The target is a bacterial UBC core domain-containing protein, or possibly one domain of it: MMKERMLKEIELLRAKYPNLQHGENYDWILIPDFPLPDGLNRKQTKLLFLIPSSYPHTAPDNFYVESGLKLSNDNPIQNYSEGAGVPLGGSWGCFSWHAEQWHPSSSTEEGDNLLSFMRSVKIRLRELG

The starting design is a 77-residue minibinder: MKLTPKEKRIEELLKKMLRLGEEVVEAIKRGEFPKEKKERIEAIMEEKLKNAKDIDDVAYIRAKHYAIMKTIEKALR

The site on the target has a basic patch (K16, R119, K122, R126), nonpolar side chains beside it (L115, I123), and a loop running from E100 to D112. The binder meets the basic patch with E7 and E11 on helix 1, D54 in a loop, and D56 and D57 on helix 3. Its I55 and A59 cover target L115, while A63, Y66 and A67 lie along the target loop. All structures and binding changes described here are computed, not measured.

Round 1 makes A59V in the starting design, our first working design. On this prediction, the mutation would make binding much weaker. Binder A59 rests against target L115, and with valine there the binder cannot be placed reliably. The likely reason is that a branched side chain needs more room than this spot offers.

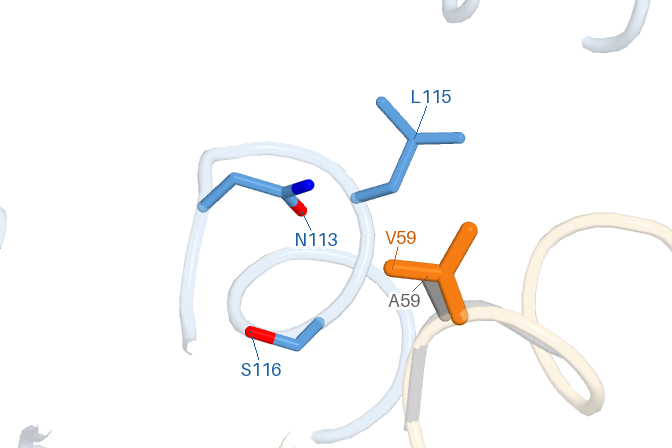
A59V near target N113, L115 and S116, with the old side chain gray, the new one orange and target residues blue. Here and below, any dashes link polar atoms that lie close in one sampled model; the text counts only contacts that most of the models share.

In round 2, the modelled interaction of the I10Q+Y66H variant loses much strength against the working design. Binder I10, on helix 1, only grazes target R119, whereas Y66 lies across target H103, S105, E110 and G111. The variant has no dependable bound arrangement. A smaller ring may cover the loop poorly, but either mutation could be responsible.

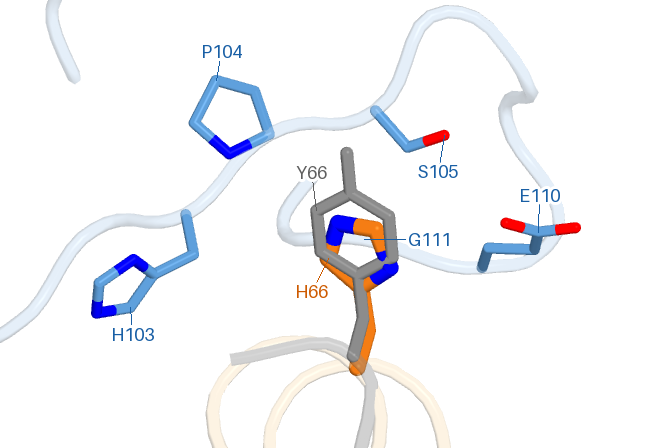
Y66H beside target H103, P104, S105, E110 and G111.

Following E7Y+I10W in round 3, the target is expected to be bound worse than by the working design. Binder E7 forms a salt bridge with target R126. Tyrosine gives this up, although it touches target I123 and R126 and hydrogen-bonds to R119, which the new tryptophan also reaches. Binder L3 meanwhile leaves target I123. The aromatic contacts apparently do not repay these losses.

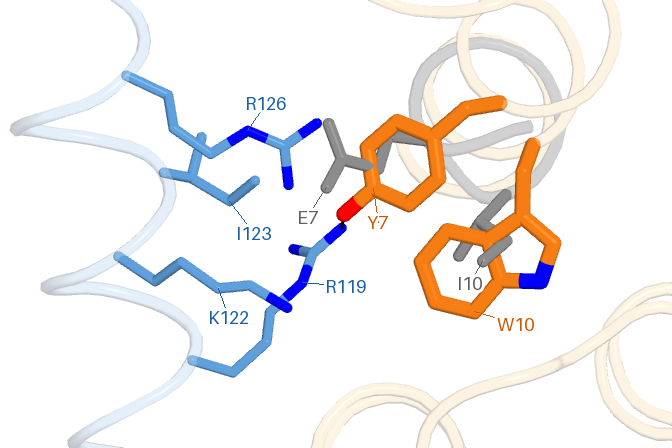
E7Y+I10W with target R119, K122, I123 and R126.

Round 4 tries M1S, which is predicted to make binding stronger. At the binder's N-terminus, methionine merely brushes target D38, R126, E127 and G129, and serine makes no lasting contact, so the contacts do not explain the gain. M1S enters the working design.

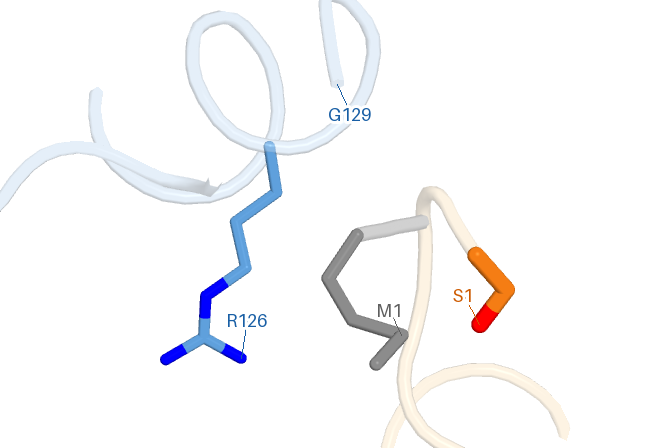
M1S near target R126 and G129.

In round 5, the computed interaction of the E7S+Y66F variant loses strength. Phenylalanine touches the same target loop residues as tyrosine. Serine, short and neutral, gives up the salt bridges that binder E7 now makes with target K122 and R126, along with its packing. This points to E7S, though the missing tyrosine hydroxyl may also matter.

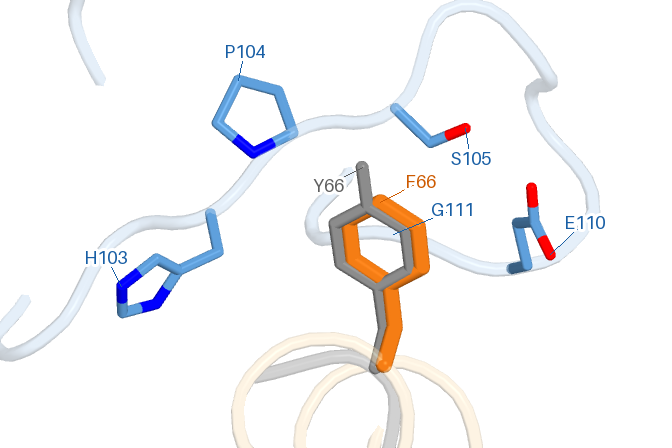
Y66F against target H103, P104, S105, E110 and G111.

After R62S in round 6, the target is predicted to be bound far worse. Binder R62, on helix 3, only skims target E109, E110 and G111, and serine still skims E109 and G111. So small a contact change does not account for the drop. Perhaps arginine supplies longer-range attraction to the glutamates.

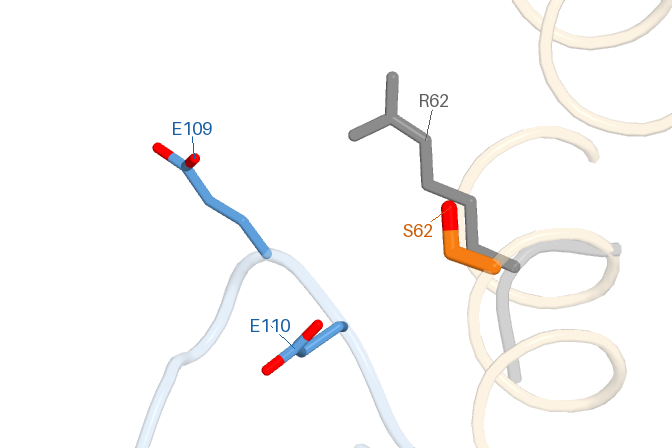
R62S near target E109 and E110.

Round 7 brings E7R+E11K, which on this prediction would make binding much weaker. The binder's glutamates pair with the basic patch, E7 with target K122 and R126, and E11 with target R119. Neither replacement keeps a stable contact, and binder K2 and L3 lose packing too. Positive charges facing a positive surface probably repel it.

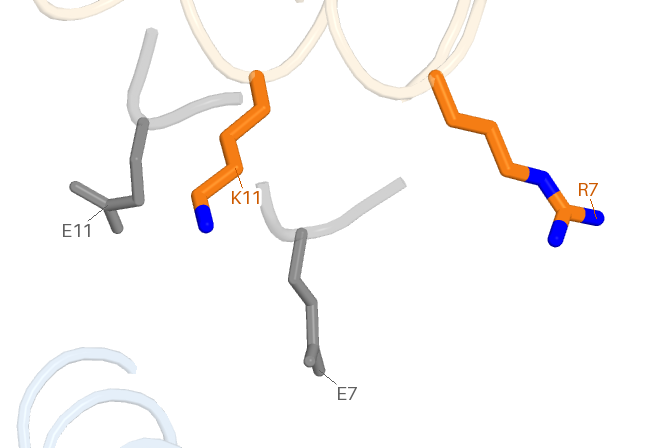
E7R+E11K, with the old binder laid onto the new pose and no target residue close enough to draw.

In round 8, the modelled interaction of the D56Y variant falls far below that of the working design. Binder D56 nestles against target K16 and R119 and forms salt bridges with K16 and K122. With tyrosine, no trustworthy complex emerges. Added bulk, lost charge or both could be the cause.

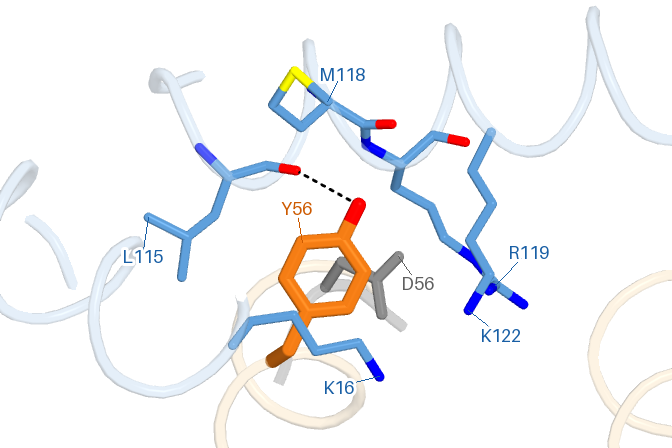
D56Y among target K16, L115, M118, R119 and K122.

Following L3I+D56N in round 9, the target is expected to be bound far worse. Binder L3 normally leans on target I123, but the variant's placement is too uncertain to read new contacts. Asparagine is about the size of aspartate yet cannot form its salt bridges, which suggests that charge matters, although L3I clouds the comparison.

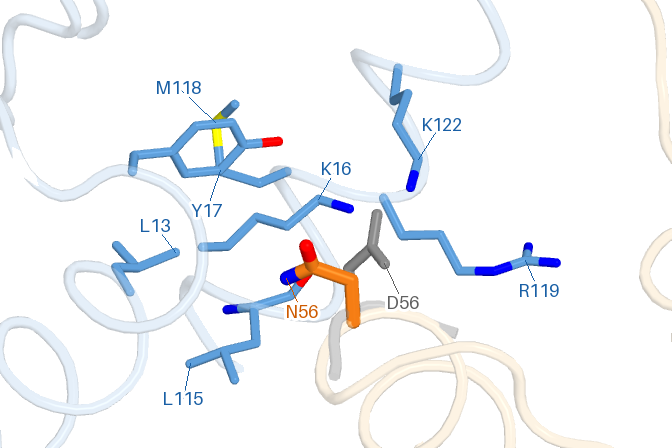
D56N among target L13, K16, Y17, L115, M118, R119 and K122.

Round 10 makes D56S, and predicted binding becomes much weaker. Serine still touches target R119 but loses the salt bridges to K16 and K122. Large, similar-sized and small replacements have now all fared badly at binder position 56, and the simplest inference is that it needs its negative charge.

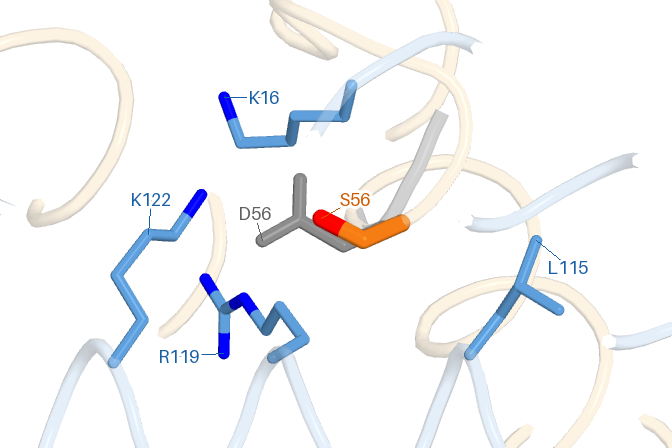
D56S with target K16, L115, R119 and K122.

In round 11, the computed interaction of the K48M variant gains greatly over the working design. Position 48 lies on binder helix 2, where neither side chain keeps contact with the target. Elsewhere, binder K2 gains packing and a backbone hydrogen bond with target R126, and Y66 reaches target P104, while E7 loses packing and D57 loses its salt bridge to target K122. The benefit seems indirect, perhaps arising from how the binder's helices settle together. K48M is carried forward with M1S.

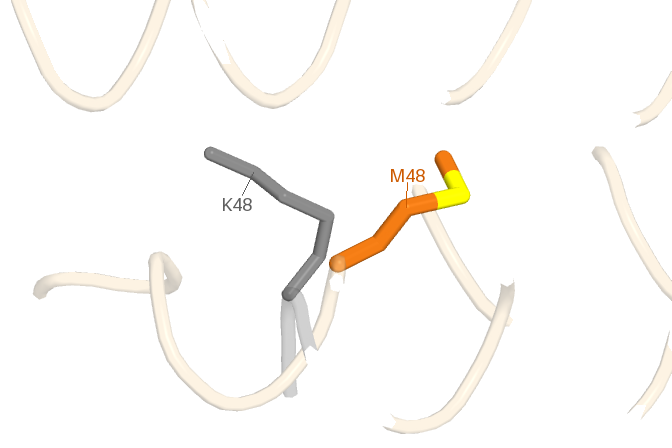
K48M, with no target residue near enough to be drawn.

After K2D+Y66I in round 12, the target is predicted to be bound far worse. Binder K2 engages target R126, E127 and the backbone of G129, whereas aspartate scarcely reaches R126. Isoleucine retains only target E110 from the broad surface that the tyrosine covers. New loop contacts from binder R62 and K70 evidently do not compensate, and the cost cannot be divided between the mutations.

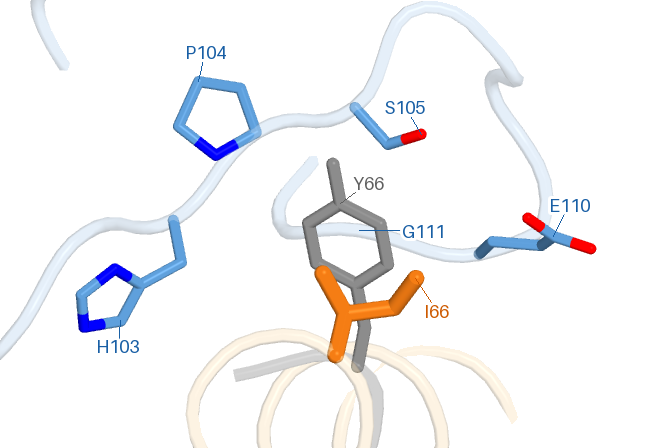
Y66I beside target H103, P104, S105, E110 and G111.

Round 13 tries K2N+A67G, which on this prediction would make binding stronger. Asparagine gives up the lysine's contacts with target E127 and G129, but sits against P37 and R126, hydrogen-bonds to the backbones of D38 and L128, and pairs its own backbone with that of R126. Binder S1 now bonds to the backbone of target G129, and L3 extends onto target R126 and E127. Glycine, for its part, mostly loses the alanine's contact with target H103. A better-anchored N-terminus is a plausible explanation, but neither mutation is tested alone. Both join the working design.

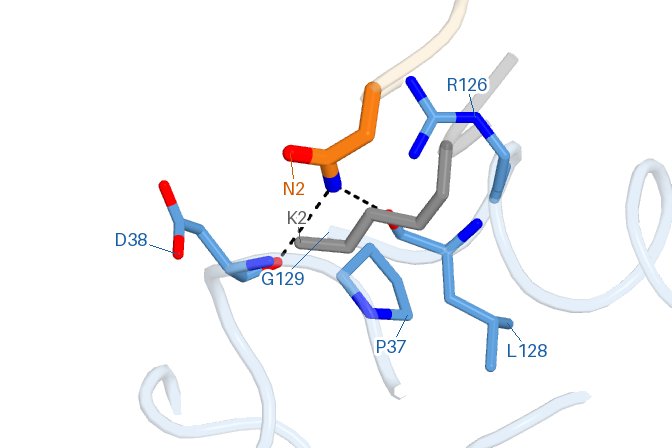
K2N with target P37, D38, R126, L128 and G129, the old binder laid onto the new pose.

In round 14, the modelled interaction of the K64R variant keeps about the strength of the working design. Binder K64, on helix 3, forms a salt bridge with target D112 and hydrogen-bonds to the backbones of E100 and Q101. Arginine trades those hydrogen bonds for packing against Q101 but preserves the salt bridge, which may explain the even result. The working design retains lysine.

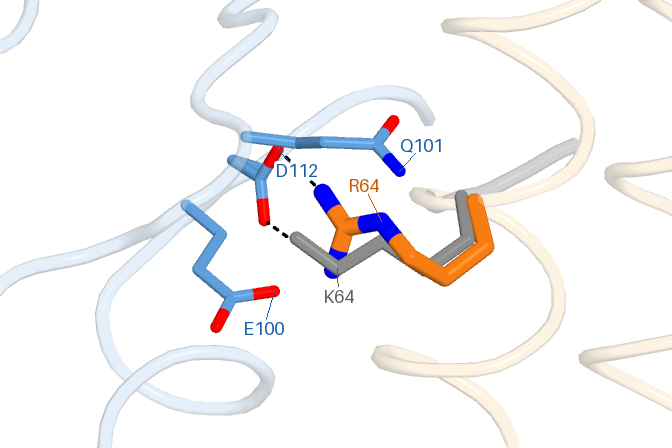
K64R with target E100, Q101 and D112.

Following D54Q+K64H in round 15, the target is expected to be bound far worse. Glutamine reduces binder D54's salt bridge with target K16 to a hydrogen bond. Histidine, short and mostly neutral, loses the lysine's bonds to the target loop and only brushes Q101. Some N-terminal contacts loosen as well. Lost charge pairing is the likely cause, with each mutation's share unknown.

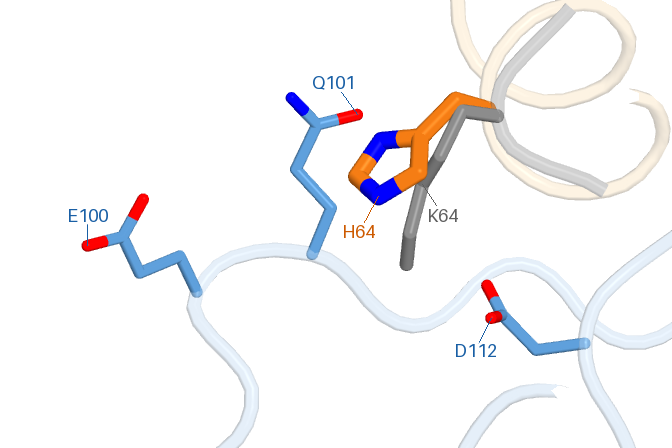
K64H with target E100, Q101 and D112.

Round 16 makes S1T, which is predicted to leave binding about the same. Threonine adds contact with target E127 and keeps the bond to G129. That bond joins backbone to backbone, so it presumably tolerates either small side chain. Serine stays.

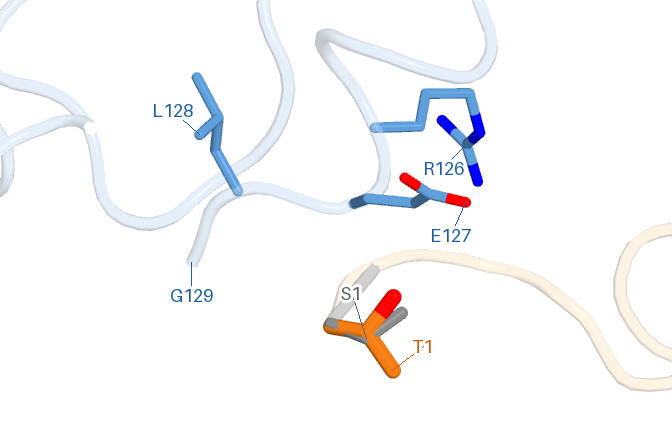
S1T beside target R126, E127, L128 and G129.

In round 17, the computed interaction of the G67S variant loses strength. Where glycine hardly reaches target H103, serine presses against it and hydrogen-bonds to both H103 and Q101. However, binder S1 loses its bond to target G129, L3 leaves target R126, and D56 leaves target L115. The local gains may shift the binder at the expense of distant contacts, and glycine is retained.

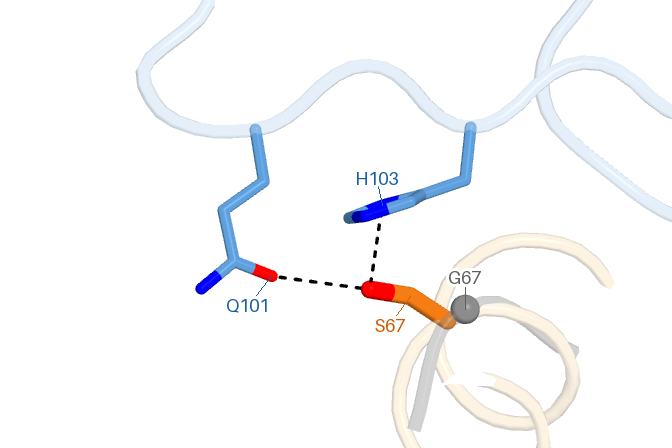
G67S with target Q101 and H103.

The best design overall carries M1S+K2N+K48M+A67G, has a confidently modelled interface, and is predicted to bind far better than the start: SNLTPKEKRIEELLKKMLRLGEEVVEAIKRGEFPKEKKERIEAIMEEMLKNAKDIDDVAYIRAKHYGIMKTIEKALR

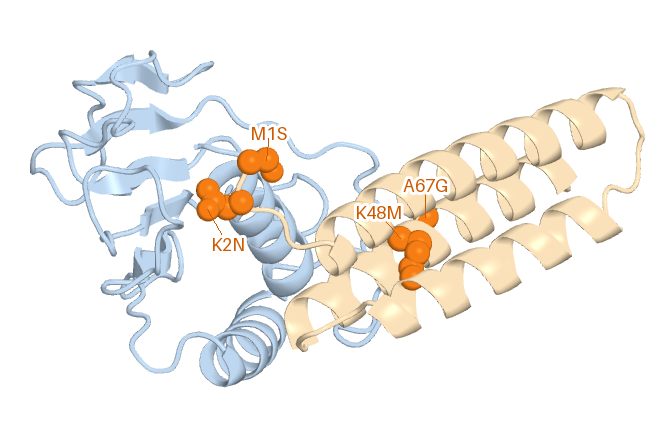
The whole final complex, with the target pale blue, the binder pale orange and side chains that differ from the start as orange spheres.

What does this target want from a binder? The predictions favor acidic side chains facing its basic patch. The evidence is clearest for binder D56, with support from combined mutations for E7, E11 and D54. Toward the target's acidic loop residues, they favor positive charge: arginine at binder position 62, and lysine or arginine at 64.

For shape, they favor a small alanine at binder position 59 against target L115, and probably a broad aromatic ring at 66 across the target loop. They also favor serine or threonine at binder position 1, N2 beside the target's C-terminus in combination with G67, and methionine at 48, away from the interface. They argue against neutralizing or reversing the binder's acidic residues, crowding position 59, and adding local contacts that cost established ones elsewhere.